The target is the DUF1398 domain-containing protein of Streptococcus iniae.

Target sequence: MFTKDAIITAQEAFGGKNFPQLVKAFIQMGVVSNRLSILDGQASYQAKDGQTISLPTVKVEVVADQIDRQAFLKNLKRHQAGDSDFLAFCKDCAQAGVAYWQVDLVGKTCCYFSKDGRQIYEEAIPV

Starting minibinder: SLSREERIERIVDIAEEDPDAFIKLLRNNKNILVFFLRNSDEIKAEGAKRGVDIAEIYQKALQQ

Computed backbone of the complex, before any changes:
């Protein structure tokens, strides 16, 4: 069921610990995409019918104007290996010019964007 | 046994009186954090009535 409570429960159970289970939970409750903006400090979740739920997340003060794709990719790999926590990853993203990313649960991708909306990187997610 | 509205008022009381205690409470108590997230719009609205910027204090909690 697509509710704020279900999203919070899934994040507390699986967030940062078990991304495949988090994705399964989101798909089961009807999430088709989620966007995490460290520029705005908001995590938003969208259902197929257009309903949207937003929750607060880490907000950074500055996202760099200049994109450093190599630094971003190194820091993404470090985070995915468990070698940086979420706050550290957000700060690394900001320094590399990444302002937000969007997970497409239908297309099974995660795309990373600069503050002016340029796509910096795209990867497949596990499902 | 406090009502939901009384719990909102109490959380805002803590944020108003001692923001550092509020931050520690959210960071160290999952049940309170979940309650805060579920009711964040109402808690922010109650804070605004009292001149307390709940969103700003919560960002400090996320940054620690």

All structures and binding changes described here are computed predictions, not experimental observations.

With L37E/Y58F in place, predicted binding is weaker than for the starting design, which remains the incumbent. Binder L37, on helix 3, rests against target I8 and P56, and binder Y58, on helix 4, meets the same proline. The variant cannot be placed reliably on the target. A charge in this nonpolar patch is a plausible cause, though the lost tyrosine hydroxyl may also matter.

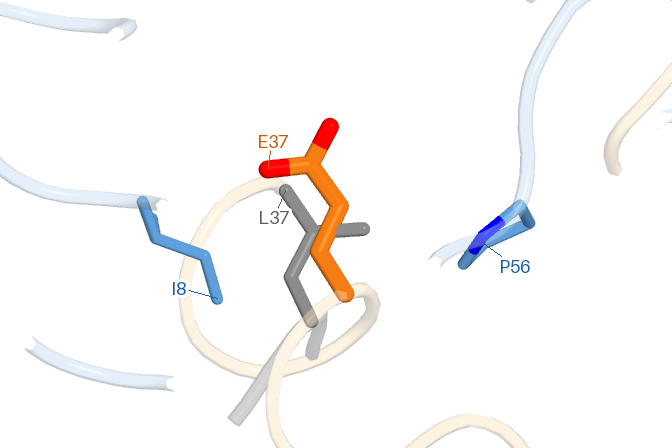
L37E beside target I8 and P56, with the old side chain in gray, the new one in orange and target residues in blue. The close-ups each come from a single predicted structure, whose polar contacts are dashed; the text follows the consensus of the predictions, so the two can differ.

Once Q63Y is made, the binder is expected to grip the target more loosely than the incumbent does. Binder Q63, near the end of helix 4, hydrogen-bonds to the backbone of target K59 in a loop. No dependable complex emerges with tyrosine here, so the contacts leave the loss unexplained.

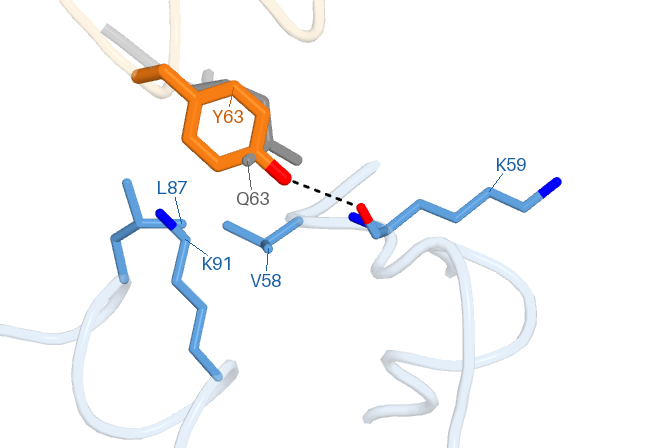
Q63Y with target V58, K59, L87 and K91.

For R38T/L62F, predicted binding is steady, and the incumbent stays. On helix 3, binder R38 forms a salt bridge with target D5, whereas T38 lies against target I8. On helix 4, binder L62 touches target T57 and V58, whereas F62 meets V58 and L87. The binder also sits differently, so new nonpolar contacts may be offsetting the lost charge pair.

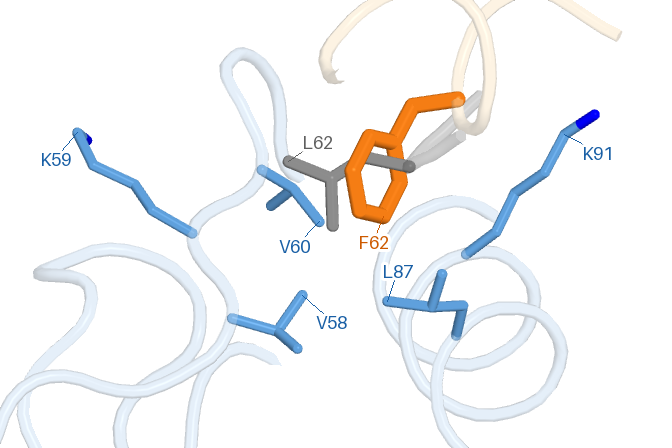
L62F near target V58, L87 and K91, with the old binder laid onto the new pose.

The Q59M/L62M mutant is predicted to bind less avidly than the incumbent. Binder Q59, on helix 4, hydrogen-bonds to the backbone of target T57 and K59, while binder L62 covers part of the same loop. Methionine cannot replace an amide's hydrogen bonding, which may be why the variant finds no clear placement, but neither mutation is tested alone.

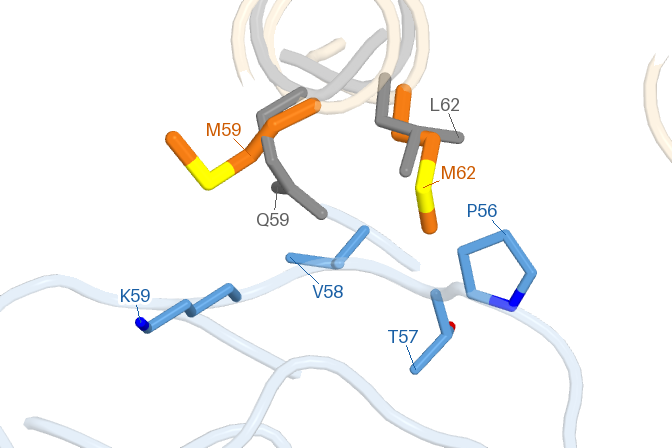
Q59M/L62M along target P56 to K59, with the variant laid onto the earlier design's pose.

With L33K in place, modelled binding is about the same as for the incumbent, and the mutation is not kept. Binder L33, on helix 3, only grazes target E12. Lysine lies along that glutamate and forms a salt bridge, and binder L37 gains a backbone hydrogen bond with target K4. These contacts bring no evident benefit, perhaps because an exposed charge pair competes with water.

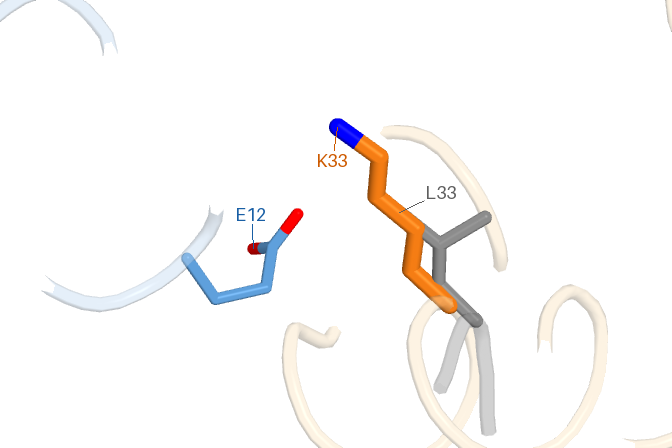
L33K beside target E12.

Once L37V/L62F is made, the predicted grip is looser than the incumbent's, and the bound arrangement becomes uncertain. Valine keeps binder position 37 nonpolar but may be too short to span target I8 and P56. L62F, which alters the contact with target T57 and V58, was tolerated beside R38T, but in another pose, so it cannot be cleared of a part here.

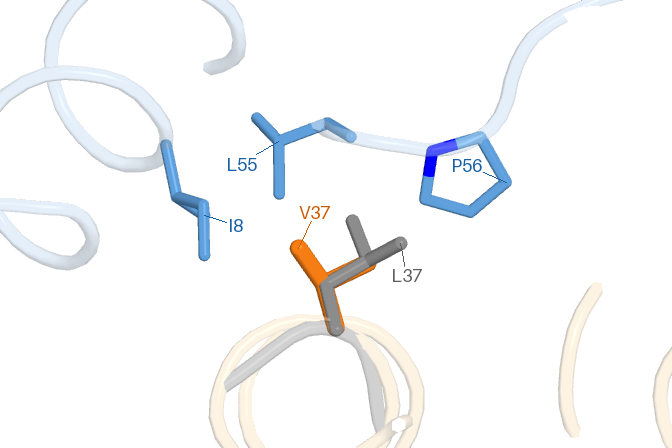
L37V near target I8, L55 and P56, with the variant laid onto the earlier design's pose.

For L33R/Q59W, computed binding is lower, with no trustworthy placement. Arginine at binder position 33 could in principle pair with target E12, as lysine does. Suspicion therefore falls more on the tryptophan, which puts a bulky ring where glutamine bonds to the backbone of target T57 and K59, although the pair does not separate the effects.

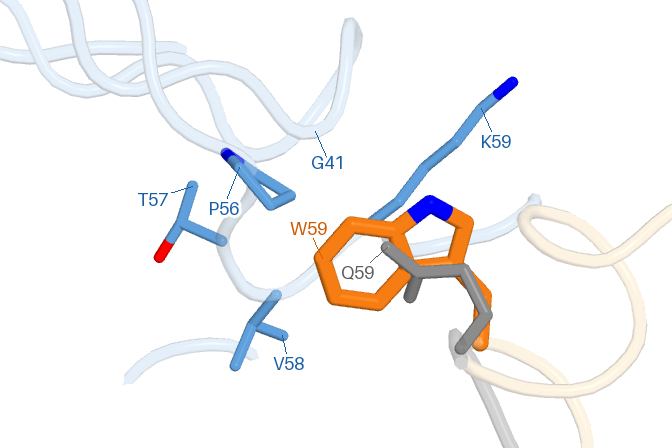
Q59W with target G41 and P56 to K59.

The Y58A mutant is expected to bind less avidly than the incumbent. Alanine removes the ring that binder Y58 sets against target P56, and the complex is no longer well defined. Aromatic rings pack favorably on proline, so this single mutation suggests that the tyrosine helps seat the binder, although it may also support the binder's own fold.

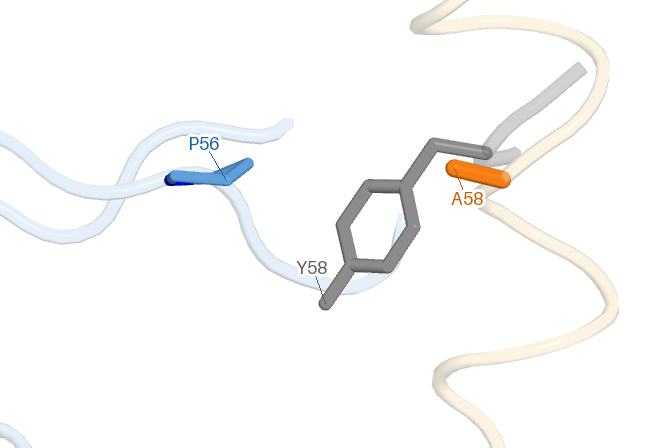
Y58A beside target P56.

With L37Y/R38Y in place, binding is predicted to be weaker than for the incumbent. Large rings replace both the leucine that fits against target I8 and P56 and the arginine that pairs with target D5. No convincing bound structure results. Crowding, loss of the salt bridge, or both could be responsible.

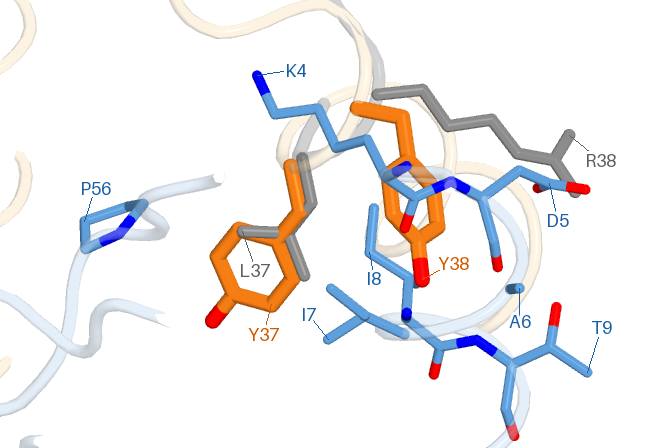
L37Y/R38Y near target K4, D5, I8 and P56, with the variant laid onto the earlier design's pose.

Once R27K/Q63Y is made, the binder is predicted to grip more tightly, and this variant becomes the incumbent. Binder Y63 keeps the hydrogen bond to the target K59 backbone and adds packing against target V58, L87 and K91, while binder Q59 now also touches target V58. The wider contact plausibly helps, yet Q63Y alone was unfavorable. Binder position 27, on helix 2, has no lasting target contact as either arginine or lysine, so the contacts do not explain why R27K changes the result.

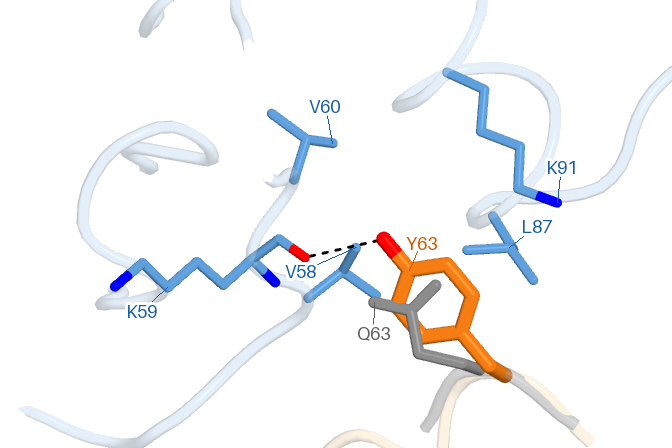
Q63Y among target V58, K59, V60, L87 and K91.

For V34I, predicted binding is higher, and the mutation joins R27K/Q63Y in the incumbent. Both side chains sit on binder helix 3 against target I8. The partner is unchanged, so isoleucine's extra carbon probably fills out an existing hydrophobic contact.

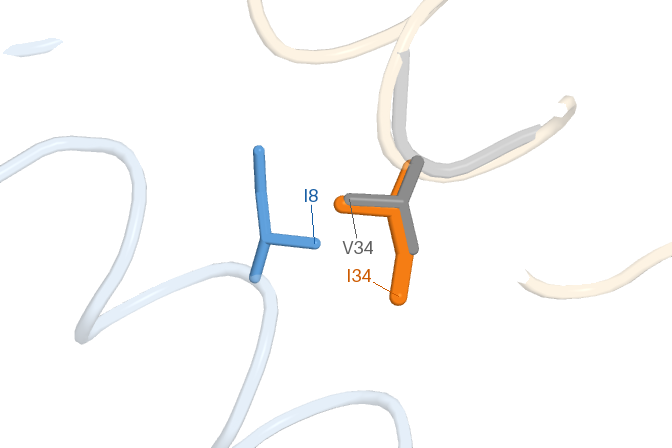
V34I beside target I8.

The L37K/Y63F mutant is expected to bind far less avidly than the incumbent. Lysine brings a charge to the nonpolar patch at target I8 and P56, and phenylalanine removes the hydroxyl from the ring lying against target V58, L87 and K91. The variant has no reliable docking position, and either mutation could account for that.

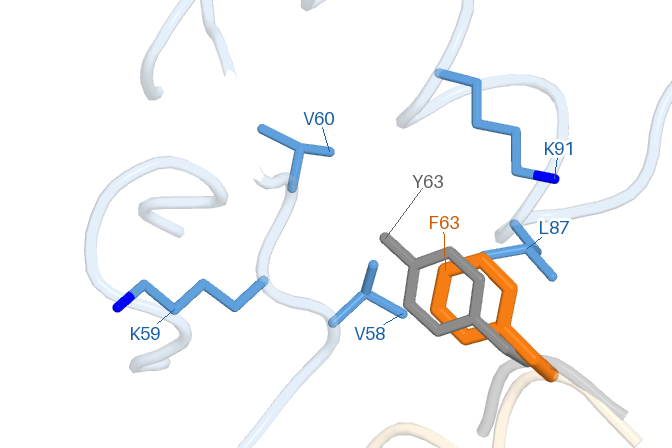
Y63F with target V58, K59, V60, L87 and K91.

With Y63F alone in place, predicted binding is far weaker than for the incumbent. Losing the hydroxyl is thus enough to unsettle the modelled complex, and the previous result cannot be pinned on L37K. Phenylalanine could offer similar packing, which suggests that in this pose the polar character of binder Y63 matters, possibly through its hydrogen bond to the target K59 backbone.

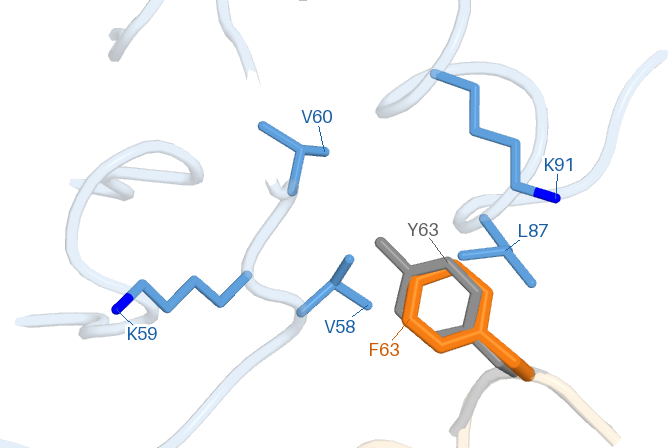
The single mutation Y63F near target V58, K59, V60, L87 and K91.

Once S40R/Y63R is made, the binder is expected to grip about as tightly as the incumbent, which is retained. Binder S40, on helix 3, just brushes target K4 and P56, and R40 makes no persistent contact. Binder R63 gives up the tyrosine's packing and hydrogen bond and only skims target K91. The binder adopts a different pose, and these sparse contacts do not explain why it holds its own.

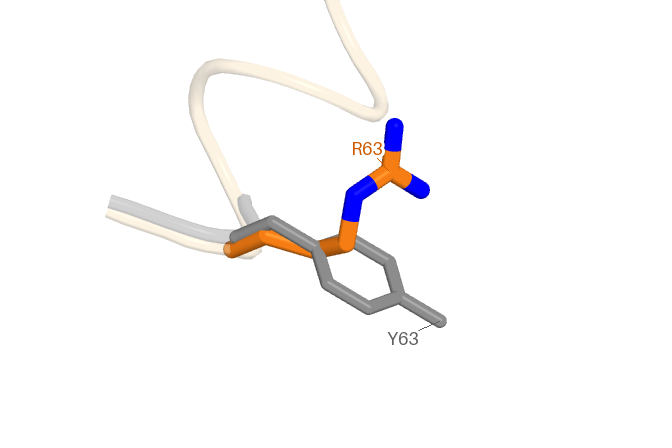
Y63R, with the old binder laid onto the new pose and no target residue close enough to draw.

For R38D, computed binding is much lower. The mutation turns binder R38's salt bridge with target D5 into a meeting of negative charges, and no well-defined complex remains. Since R38T was tolerated alongside L62F in a shifted pose, repulsion may matter more than the loss of arginine itself.

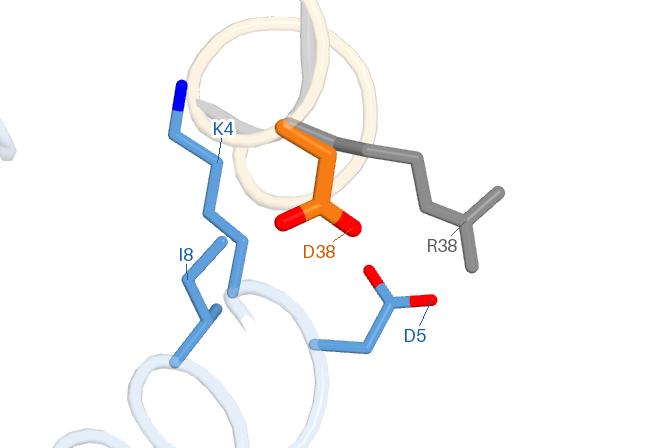
R38D near target K4, D5 and I8, with the variant laid onto the earlier design's pose.

The L37F/S40D mutant is predicted to bind far less avidly than the incumbent. Its position on the target is unresolved, so only the old contacts offer clues. Phenylalanine may be too bulky for leucine's place against target I8 and P56. Aspartate at binder position 40 looks compatible with nearby target K4, but this pair cannot show its separate effect.

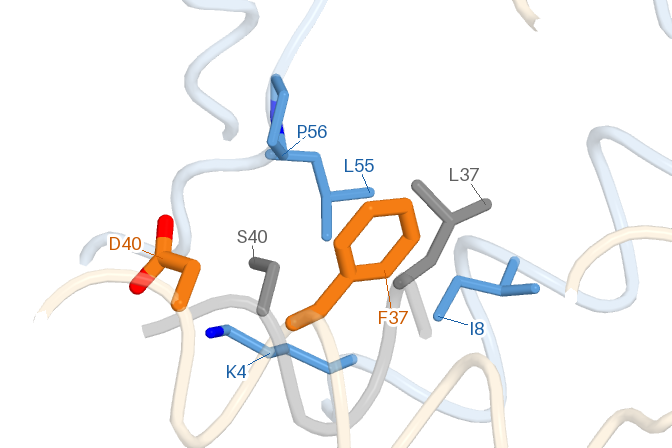
L37F/S40D with target K4, I8, L55 and P56.

With L33K/S40D in place, predicted binding is far stronger, and this variant becomes the incumbent. Marginal contacts turn into salt bridges, binder K33 with target E12 and binder D40 with target K4, and binder L37 gains a backbone hydrogen bond with that same K4. The charge pairs flank the hydrophobic contact at target I8 and may hold the helices in register. L33K alone was neutral on the starting design, so the gain may come from S40D, from the combination, or from their fit with the mutations kept since. The result also points to L37F as the likelier liability in the previous variant.

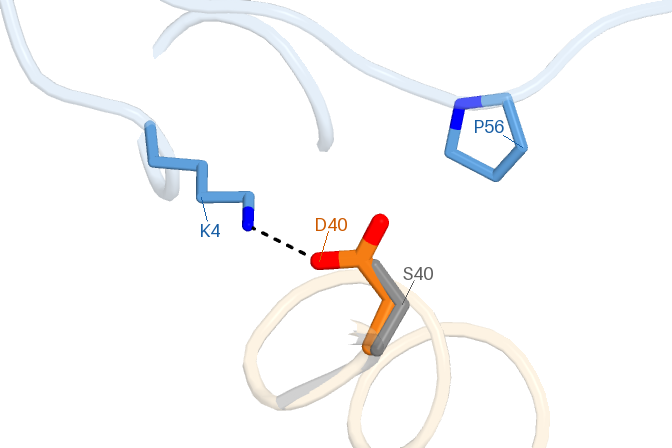
S40D beside target K4 and P56.

Once K33F/Q59N is made, the modelled grip is far looser than the incumbent's. Phenylalanine cannot keep the salt bridge to target E12. Asparagine retains an amide but is a carbon shorter than glutamine, and may not reach the backbone of target T57 and K59. There is no credible bound structure, and the loss cannot be divided between the mutations.

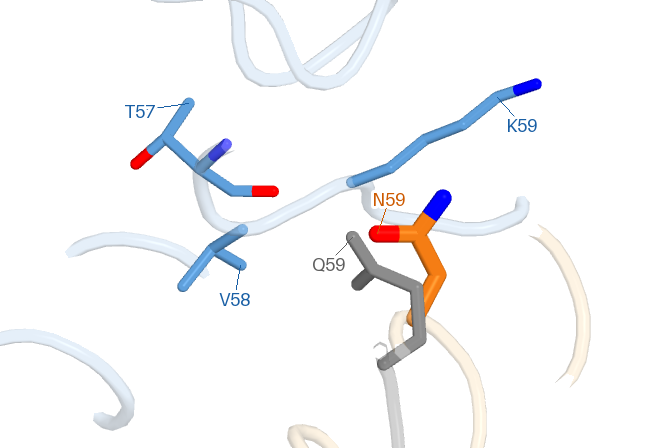
Q59N beside target T57, V58 and K59.

For Q59A/Y63L, predicted binding is much lower. Both mutations replace helix 4 residues that hydrogen-bond to the backbone of the target loop, and leucine offers less surface than tyrosine to target V58, L87 and K91. The binder no longer settles into a clear position, consistent with a need for polar groups along this loop, though neither mutation is isolated.

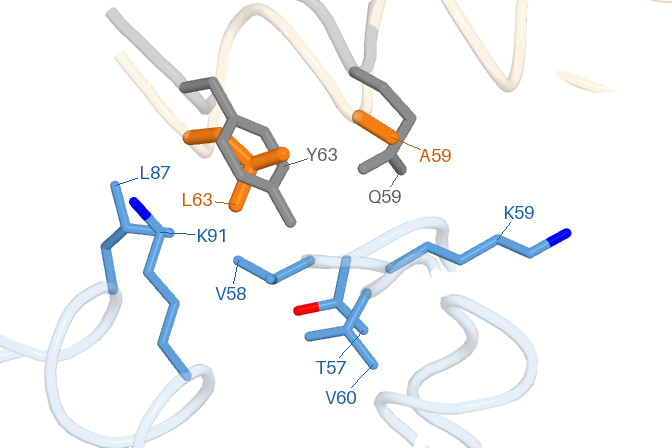
Q59A/Y63L with target T57 to V60, L87 and K91.

The best design overall carries R27K/L33K/V34I/S40D/Q63Y. It is predicted to bind far more strongly than the starting design, and its interface is modelled with confidence.

Final sequence: SLSREERIERIVDIAEEDPDAFIKLLKNNKNIKIFFLRNDDEIKAEGAKRGVDIAEIYQKALYQ

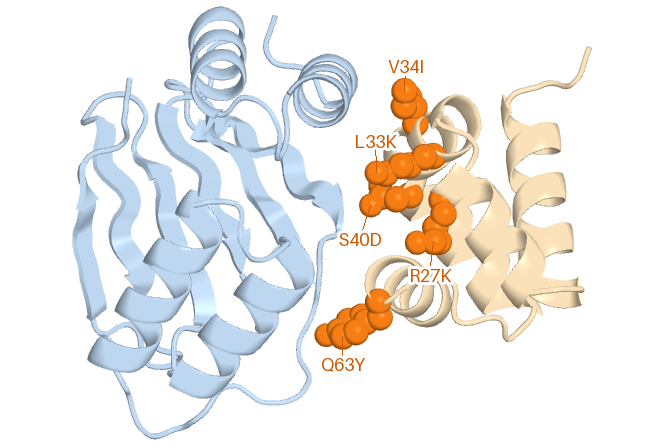
The whole final complex, with the target in pale blue, the binder in pale orange and side chains that differ from the start as orange spheres.

The predictions favor a binder whose helix 3 presents a hydrophobic center bordered by complementary charges. At the center, binder I34 and L37 cover target I8, and binder L37 and the ring of Y58 meet target P56. Isoleucine is preferred to valine at position 34. Leucine is the safest choice at 37, since every variant with a charged, smaller or aromatic replacement fares worse, although each carries a second mutation. Around this center, the favored charges are positive at binder 33 and 38, facing target E12 and D5, and negative at binder 40, facing target K4.

On helix 4, the predictions favor hydrogen bonds to the target loop's backbone combined with packing. That means glutamine at binder 59, leucine at 62 against target T57 and V58, and tyrosine at 63 reaching target V58, L87 and K91. The tyrosine's benefit appears only in the company of binder K27, so they are best kept together. The clearest things to avoid are aspartate at binder 38, alanine at 58 and phenylalanine at 63, while paired mutations also argue against replacing binder L37 or Q59.